# Designing an antibody against acylphosphatase

Our target is a bacterial acylphosphatase: MSEIRKRIVFYGRVQGVGFRYTAKYLAQSLQLTGWVKNEWDGTVTMEIQGREPMINKLLVGLNQGHFITIEGMDTEEIPLEKESSFTVR

We start from this antibody Fv, numbered sequentially along each chain: VH: QVQLVQSGAEVKKPGASVKVSCKASGYNSNGLNIHWVRQAPGQGLEWMGYIMLSVNMRKYAQNFQDRVTMTRDTSISTAYMELSRLRSDDTAVYYCARSPRRPRYGGFYYWGQGTTVTVSS VL: DIVMSQSPSSLSASVGDRVTITCKSSQSLYFSGWDDNLLAWYQQKPGKSPKLLIYWASKRASGVPDRFSGSGSGTDFTLTISSLQPEDFATYYCQQDLSGYTFGQGTKLEIK

Folding the sequences together gives this model.
């Protein structure tokens, strides 16, 4: 199946709760690439690339974190990039 | 502007199910959680859970986990809360609610008008 | 789960009075990511939906009169109405949103 790339801004209790490292572990297990970054305004920005069903599994997995509360997401489809890993910025 | 409009009142018998709808108007509603809160007559507010309209993301309060199902229809920006195996103490007003769209969340600013569910023999 | 306890359960007061309602949580509500306490206050009148008054312990929601103020941190929080008006007779709820979404049991404010 074709890959897609999304830029997602997460709102809620998403900083200081293990979000970025949970995202990294899920992305590695789901063969997704991209990056995740805390923003100064309390949001988290992620670019995530791979098969859409796997991206959706990552999102569901993030929401299952005991201390993570995703109250909202702004999602945009963006062009693909050549990437081999998922990094924490 | 966000508005939350709920379905009308329901009368049910014990053992039945009820499904309450909450239509969210205002664009970008699909990317935010819709929360469900109920209030029995003369009682306080009780959080039941949430669902995000755009993604299969939901979380249920522990004491509703085995009886509540939250679903959505993204095409009409509508969340649903279904409560099964109704008992008389499920008689309550059921509200949908959400926080404002902003980076740092705080409280439920938007509330539906409430849906009265009466469970009686 | 974080338990929320309000005091008093009910209260009688007159127009013009200063009213104080307290809320205690079983755990600190401080969230270091925002450097704020994740505590909200709501007003509810009979037959109406709840109305958000205060978020982050002390910030007034849009359209809320400045006679309403919130204070406190950690586990102890206070809602104050500085000069009670006829429209303020209602039930008031605190709520935490640090871990889950738990409401206090409510404080009914009645006209004396």
């Amino acid at each position: 199946m074709s890959e897609i790339r999304k830029r997602i801004v997460f709102y809620g209790r998403v900083q200081g709760v293990g979000f970025r490292y949970t995202a990294k572990y899920l992305a590695q297990s789901l063969q997704l690439t991209g990056w995740v970054k805390n923003e100064w305004d309390g949001t988290v920005t992620m670019e995530i690339q791979g098969r859409e069903p796997m991206i959706n599994k990552l999102l569901v997995g993030l929401n299952q974190g005991h201390f993570i509360t995703i109250e909202g997401m702004d999602t945009e489809e963006i062009p693909l990039e050549k990437e081999s890993s998922f990094t924490v910025r | 502007q966000v508005q939350l409009v709920q379905s009308g009142a329901e009368v049910k018998k014990p053992g039945a199910s009820v499904k309450v709808s909450c239509k969210a108007s205002g664009y970008n509603s699909n990317g935010l959680n819709i929360h469900w809160v109920r209030q029995a007559p003369g009682q306080g507010l009780e959080w039941m859970g949430y669902i995000m309209l755009s993604v299969n993301m939901r979380k249920y309060a522990q004491n509703f986990q085995d009886r509540v199902t939250m679903t959505r229809d993204t095409s009409i920006s509508t969340a649903y809360m279904e409560l099964s195996r109704l008992r008389s103490d499920d008689t309550a007003v059921y509200y949908c609610a959400r926080s404002p769209r902003r980076p740092r969340y705080g409280g439920f600013y938007y509330w539906g008008q409430g849906t009265t569910v009466t469970v009686s023999s | 789960d974080i338990v929320m306890s309000q005091s008093p359960s009910s209260l009688s007061a007159s127009v013009g009075d200063r009213v104080t309602i307290t809320c205690k949580s079983s755990q600190s509500l401080y969230f270091s990511g925002w450097d704020d306490n994740l505590l909200a206050w709501y007003q509810q009148k009979p037959g109406k939906s709840p109305k958000l008054l205060i978020y982050w312990a002390s910030k007034r929601a849009s359209g809320v009169p400045d006679r309403f103020s919130g204070s406190g941190s950690g586990t102890d929080f206070t809602l104050t109405i500085s000069s009670l008006q006829p429209e303020d007779f209602a039930t008031y709820y605190c709520q935490q949103d640090l871990s889950g979404y738990t409401f206090g049991q409510g404080t009914k404010l009645e006209i004396k």

Every structure and binding effect here is computed rather than measured.

1. We begin with heavy-chain G31K and R104A. In CDR-H1, G31 makes a backbone hydrogen bond with target M73, while R104 in CDR-H3 grazes target D41. The pair appears to impair predicted binding severely, so we keep the starting design. K31 adds a salt bridge to target D74 and A104 meets target G12, but contacts with target L59, I68 and T43 disappear. The local gains may come at the expense of the wider fit.

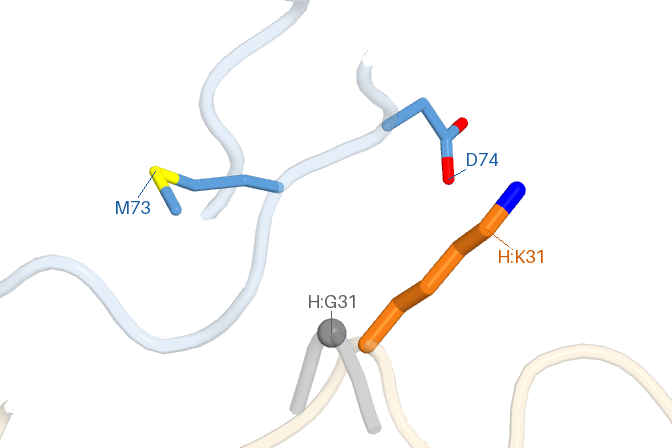
Heavy-chain G31K beside target M73 and D74, with the old side chain gray, the new one orange and target residues blue. In every panel, a dashed line is a polar contact in that particular model; some don't hold up in repeat predictions, and the text doesn't count them.

2. Next come heavy-chain R101Y and R102N in CDR-H3. R101 forms a salt bridge with target D74, and R102 brushes target Y11. As a result of these substitutions, much predicted affinity is lost, and we drop them. The variant cannot be placed reliably on the target, so we have no contacts to explain why.

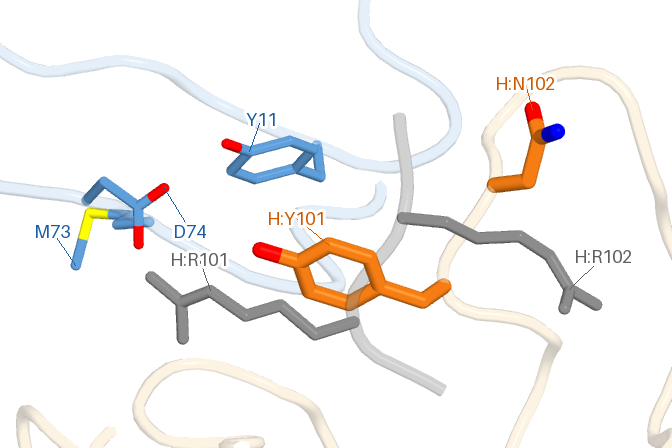
Heavy-chain R101Y and R102N, with target Y11, M73 and D74.

3. Now take heavy-chain G31T and N33A in CDR-H1. The original backbones pair with target M73 and E71, and the N33 side chain hydrogen-bonds to the backbone of target I70. The substitutions greatly reduce predicted affinity and are discarded. Backbone pairing survives, but alanine cannot make the bond to I70, and heavy-chain V55 leaves target L59. Either loss may contribute.

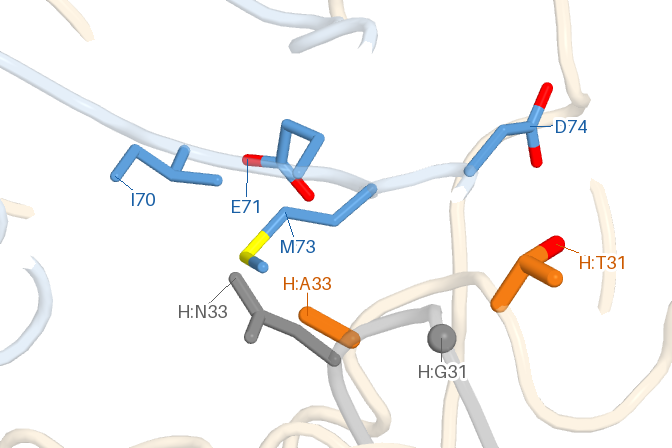
Heavy-chain N33A and G31T along target I70, E71, M73 and D74.

4. Heavy-chain N33Y replaces that same asparagine, and heavy-chain P103I replaces a CDR-H3 proline nestled against target Y11, D41 and T43. Relative to the best design so far, the modelled interaction is far weaker, and we keep neither. No dependable bound arrangement emerges, so crowding by the larger side chains is only a guess.

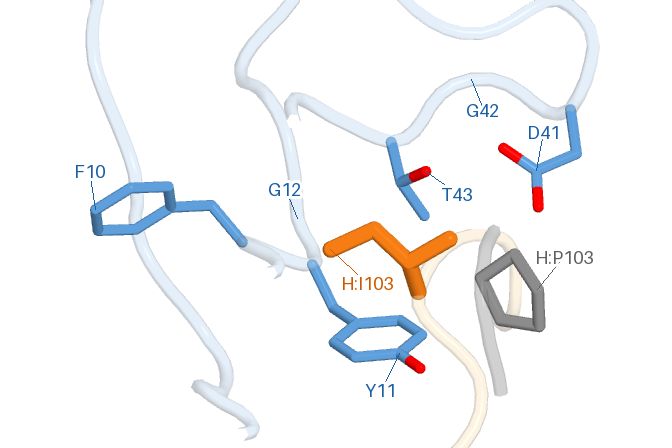
Heavy-chain P103I, laid onto the earlier design's pose, near target Y11, D41 and T43.

5. Here heavy-chain N33Y comes with heavy-chain L32R, at a neighbor that only skims target E71 and G72. Introduced into this binder, the pair is a setback for predicted binding and is left behind. R32 reaches target Y11, M73 and D74, and Y33 bonds to target N63. However, position 33 and heavy-chain H35 lose their hydrogen bonds to E71, and heavy-chain Y50 loses its bond to N63. The new contacts seem to displace a better network.

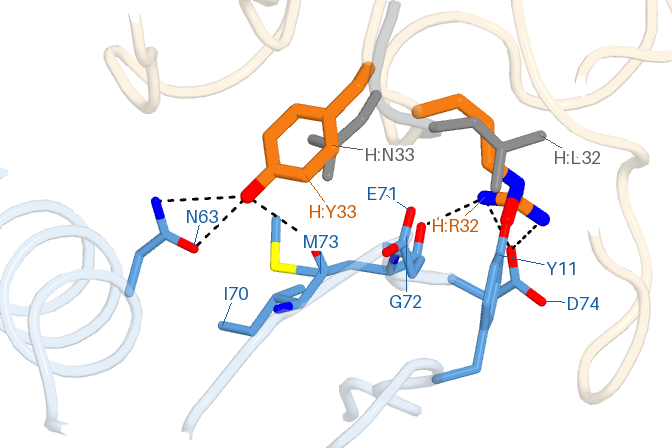
Heavy-chain N33Y and L32R among target Y11, N63, I70, E71 and D74.

6. Consider heavy-chain R101S with light-chain W34Y. The arginine pairs with target D74, and the CDR-L1 tryptophan rests on target G12. Should these be adopted, we expect the target to be held about equally tightly, so the starting design stays. The salt bridge goes, as do some hydrogen bonds to target N63, while Y34 bonds to the G12 backbone. Either the bridge is dispensable or the tyrosine compensates.

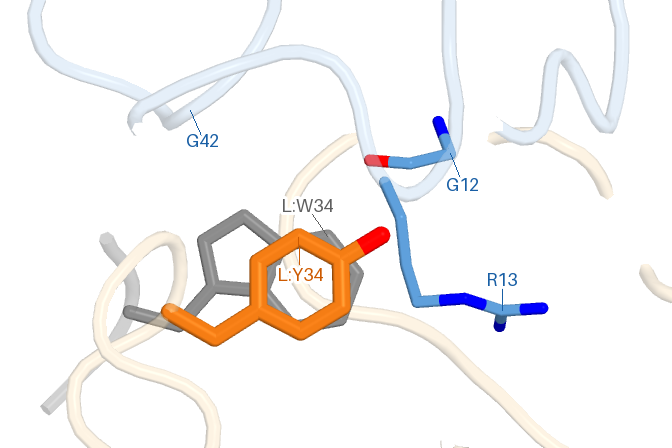
Light-chain W34Y near target G12, R13 and G42.

7. We turn to heavy-chain M57L and light-chain F31Y. M57 in CDR-H2 lies against target L59, N63 and I70, and F31 in CDR-L1 against target R13 and V17. The pair appears to improve predicted binding, giving a new best design so far. L57 exchanges I70 for V60 on the target helix, while Y31 keeps the ring's contacts and bonds to the backbone of target Q15. Snugger helix packing, the added hydroxyl, or both could be responsible.

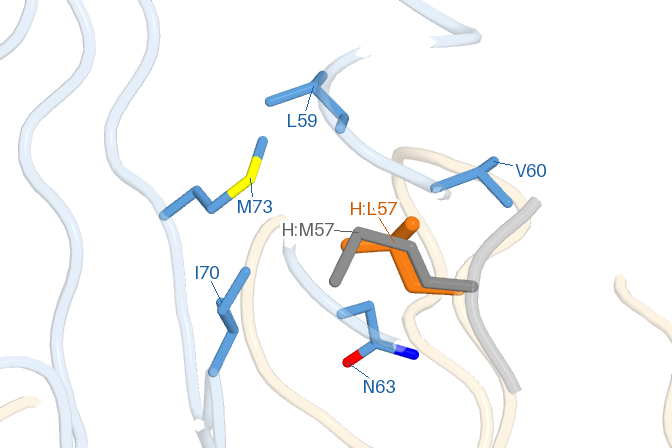
Heavy-chain M57L with target L59, V60, N63 and I70.

8. On that background we try heavy-chain S99V and G106T in CDR-H3. S99 scarcely reaches target E71, and G106 has no lasting target contact. As a result of the pair, predicted affinity is gained, and we carry both forward. V99 packs against E71, T106 grazes target R13, and heavy-chain R104 now bonds to the backbone of target W40. These beta-branched residues may fill space and steady the loop, though we cannot divide the credit.

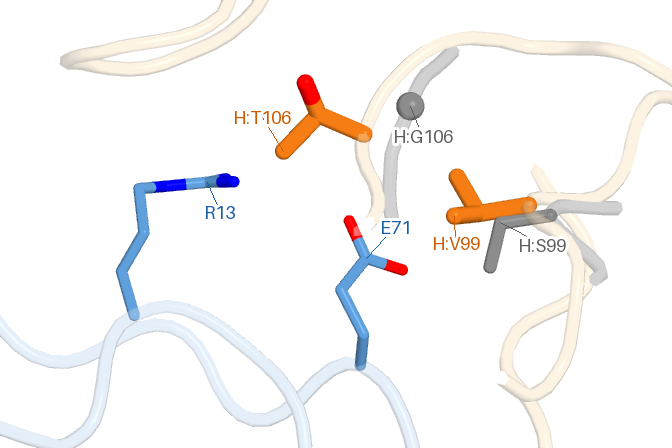
Heavy-chain S99V and G106T with target R13 and E71.

9. This variant combines heavy-chain G31T with light-chain S99L. The glycine pairs with the backbone of target M73, while the CDR-L3 serine has no stable partner on the target. The substitutions are about neutral for predicted affinity and are not retained. T31 preserves the backbone bond, and L99 adds packing on target H66 and F67 without a net benefit. Tolerance of G31T here suggests that N33A is the costly part of variant 3.

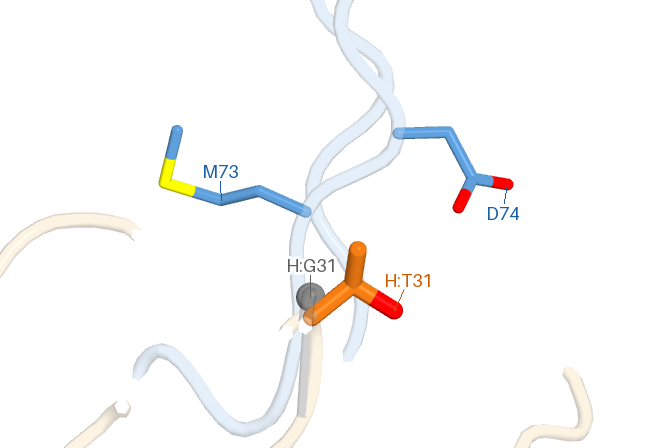
Heavy-chain G31T next to target M73 and D74.

10. Next are heavy-chain Y50L in CDR-H2 and light-chain L38E in CDR-L1. Y50 hydrogen-bonds to target N63, and L38 leans on target R13. Relative to the best design so far, they make the computed interaction weaker, so we set them aside. E38 and light-chain D97 form salt bridges with R13, but L50 loses touch with the target. Charge pairing may not repay the loss of tyrosine's reach and hydroxyl.

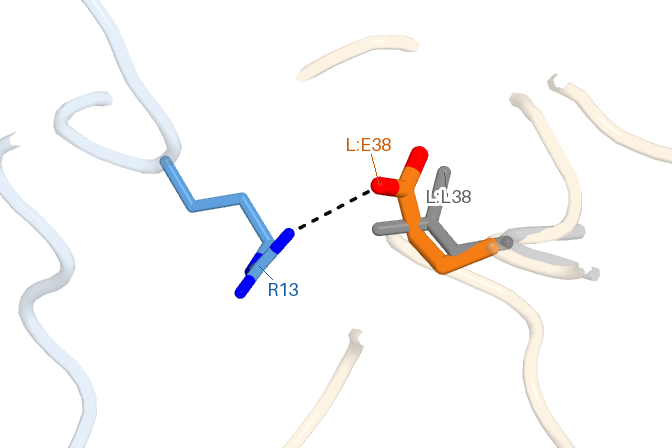
Light-chain L38E beside target R13.

11. Now we pair heavy-chain R101K with light-chain L38V. At this stage R101 contacts target Y11 as well as D74, and L38 still meets target R13. Introduced together, they are a neutral change for predicted binding, and our design stands. Lysine keeps the salt bridge and bonds to the backbone of target M73. The shorter valine largely withdraws from R13, but light-chain W34 and D97 gain contacts there, perhaps making up the difference.

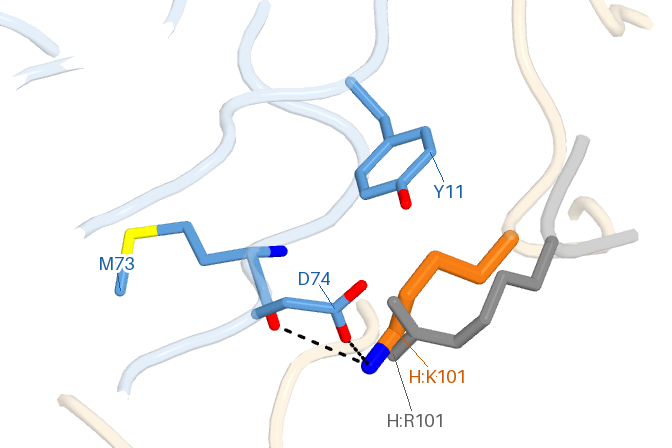
Heavy-chain R101K with target Y11, M73 and D74.

12. Take heavy-chain N28K and light-chain Y31Q. N28 in CDR-H1 brushes target D74, while Y31 lies against target R13 and bonds to the backbone of target Q15. Should these be adopted, we expect the target to be held more weakly, so we pass. Q31 keeps the hydrogen bond but loses the packing, which hints that the ring matters. K28 finds no steady partner, and heavy-chain N33 and R104 also lose hydrogen bonds.

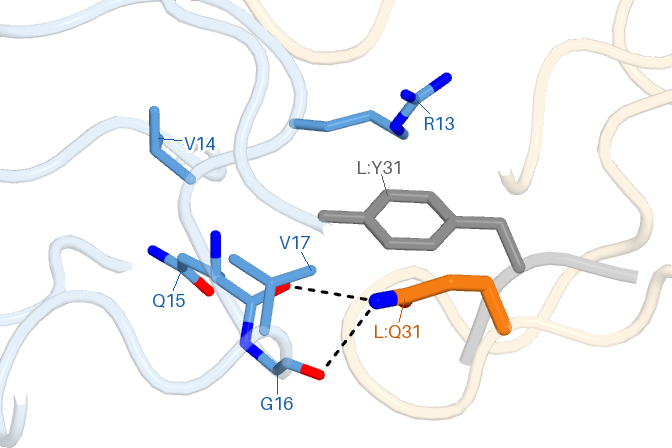
Light-chain Y31Q along the target loop from R13 to V17.

13. Heavy-chain L57W and light-chain L38F put aromatics where leucines touch the target helix and target R13, respectively. They appear to impair modelled binding, and the leucines stay. F38 still meets R13, while W57 gives up target V60 for I70 and M73. Nearby, heavy-chain M52, R58 and K59 lose contacts with target G72, N63 and I68, so the bulky indole may unsettle CDR-H2.

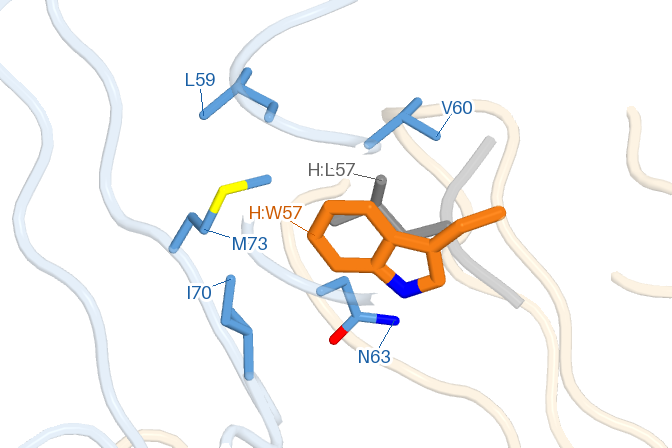
Heavy-chain L57W among target L59, V60, N63, I70 and M73.

14. Back in CDR-H3, we try heavy-chain R101W and P103W. Both original residues touch target Y11, with R101 also on target D74 and P103 on target D41 and T43. As a result of the pair, predicted affinity is lost, and neither is kept. Both tryptophans reach Y11, but the D74 and T43 contacts vanish, and heavy-chain R104 leaves target G42. Large rings probably fit this stretch less well.

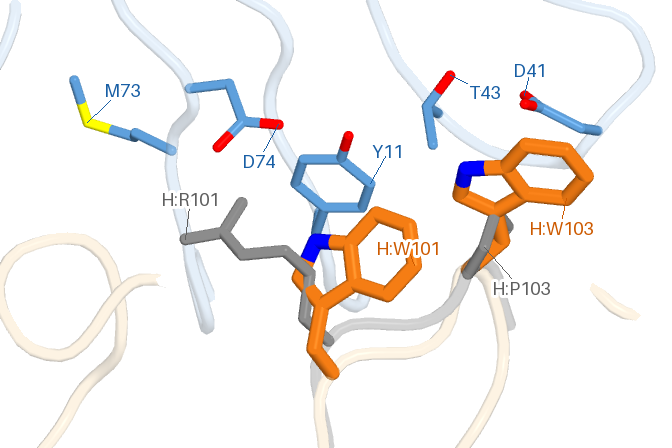
Heavy-chain P103W and R101W near target Y11, D41, T43 and D74.

15. Here heavy-chain R101I replaces the partner of target Y11 and D74, and light-chain Y31L the partner of target R13 and Q15. The substitutions sharply reduce computed affinity and are dropped. I101 packs against target Y11 and G72, and L31 against target R13 and V17, but neither side chain can make the former polar contacts. Heavy-chain R104 also releases the backbone of target W40 and D41. Together, these polar losses plausibly outweigh the packing.

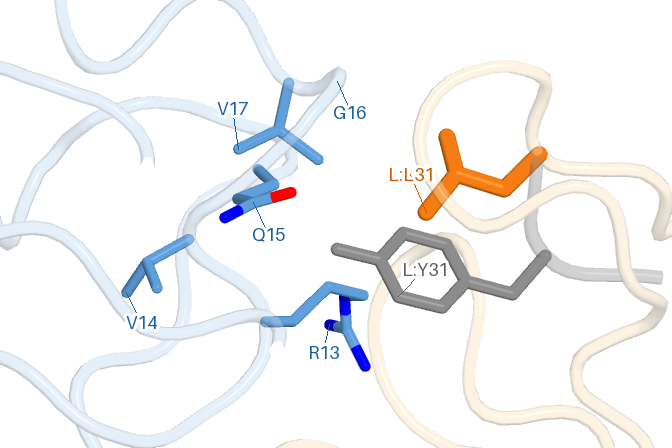
Light-chain Y31L beside target R13, Q15 and V17.

16. Consider heavy-chain M52Y and P103Y. M52 in CDR-H2 covers target G72 and M73, and P103 sits against target Y11, D41 and T43. Relative to the best design so far, the predicted interaction is much weaker, so we keep neither. The tyrosines retain all those partners, and Y52 even bonds to the M73 backbone. The contacts do not explain this result.

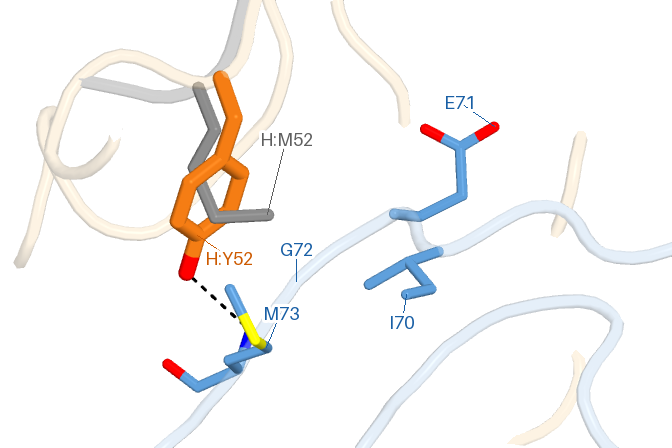
Heavy-chain M52Y by the target strand from I70 to M73.

17. In CDR-L3 we make light-chain L98Q and Y101D. L98 skims target R13, and Y101 hydrogen-bonds to target R13 and E71. Introduced into this binder, the pair is roughly neutral for predicted binding and is not taken up. D101 makes no lasting contact and heavy-chain N33 loses a bond to E71, while the Q98 backbone bonds to R13. That bond may compensate, or the tyrosine may contribute little.

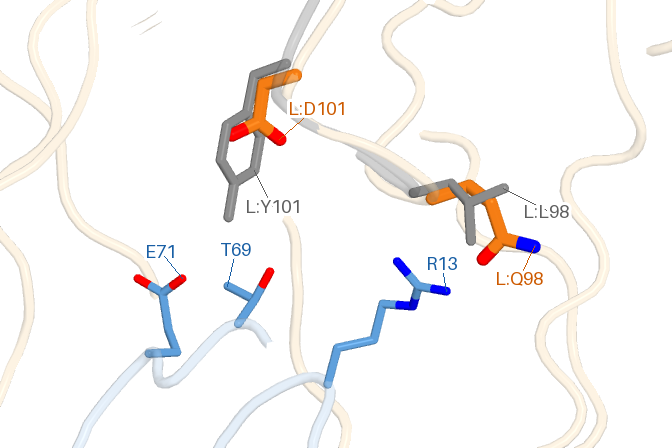
Light-chain Y101D and L98Q with target R13, T69 and E71.

18. This variant joins heavy-chain Y50Q with light-chain W34Y. Y50 bonds to target N63, and W34 rests on target G12. Should these be adopted, we expect the target to be held far more weakly, so we leave them. Y34 again bonds to the G12 backbone, Q50 merely grazes target I70, and heavy-chain R104 loses contacts with target W40, D41 and G42. Since W34Y is tolerated in variant 6, losing Y50 is the likelier cause.

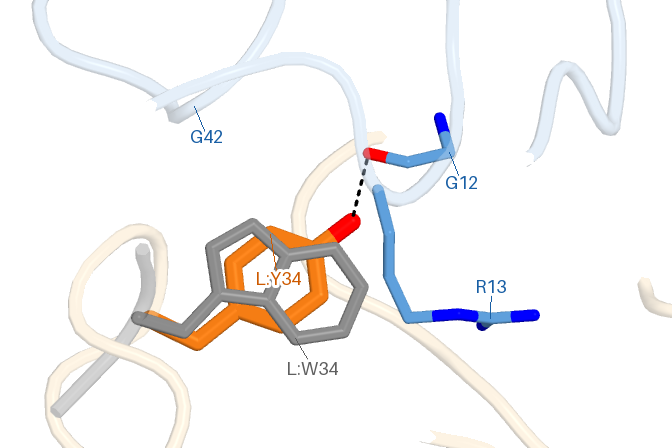
Light-chain W34Y with target G12, R13 and G42.

The best design overall is variant 8, which carries heavy-chain M57L, S99V and G106T with light-chain F31Y. It is predicted to bind far better than the starting design, and its interface is modelled with confidence.

Here is its sequence: VH: QVQLVQSGAEVKKPGASVKVSCKASGYNSNGLNIHWVRQAPGQGLEWMGYIMLSVNLRKYAQNFQDRVTMTRDTSISTAYMELSRLRSDDTAVYYCARVPRRPRYTGFYYWGQGTTVTVSS VL: DIVMSQSPSSLSASVGDRVTITCKSSQSLYYSGWDDNLLAWYQQKPGKSPKLLIYWASKRASGVPDRFSGSGSGTDFTLTISSLQPEDFATYYCQQDLSGYTFGQGTKLEIK

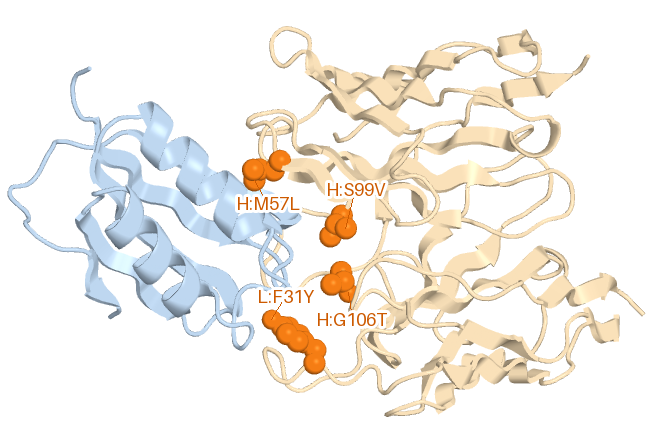
The whole final complex, with the target pale blue, the binder pale orange and side chains that differ from the start as orange spheres.

So what does this target want? Because the substitutions come in pairs, single-position lessons are inferences. The predictions favor a binder that pairs with the target strand from I70 to M73 through heavy-chain G31 and N33, with asparagine supplying a compact polar side chain and heavy-chain H35 and V99 meeting target E71. At the target helix, they favor a medium-sized hydrophobe at heavy-chain 57 and a tyrosine at heavy-chain 50 that reaches target N63.

Along the target loop from R13 to Q15, they favor both ring and hydroxyl at light-chain 31. Near target Y11 and D41, they favor compact heavy-chain P103, with heavy-chain R104 bonding to the target backbone. Heavy-chain 101 can face target D74 with arginine or lysine, and serine is also tolerated.

The predictions argue against aromatic or bulky hydrophobic replacements at heavy-chain 33, 101 and 103, against tryptophan at heavy-chain 57, and against gaining a salt bridge at the cost of established hydrogen bonds.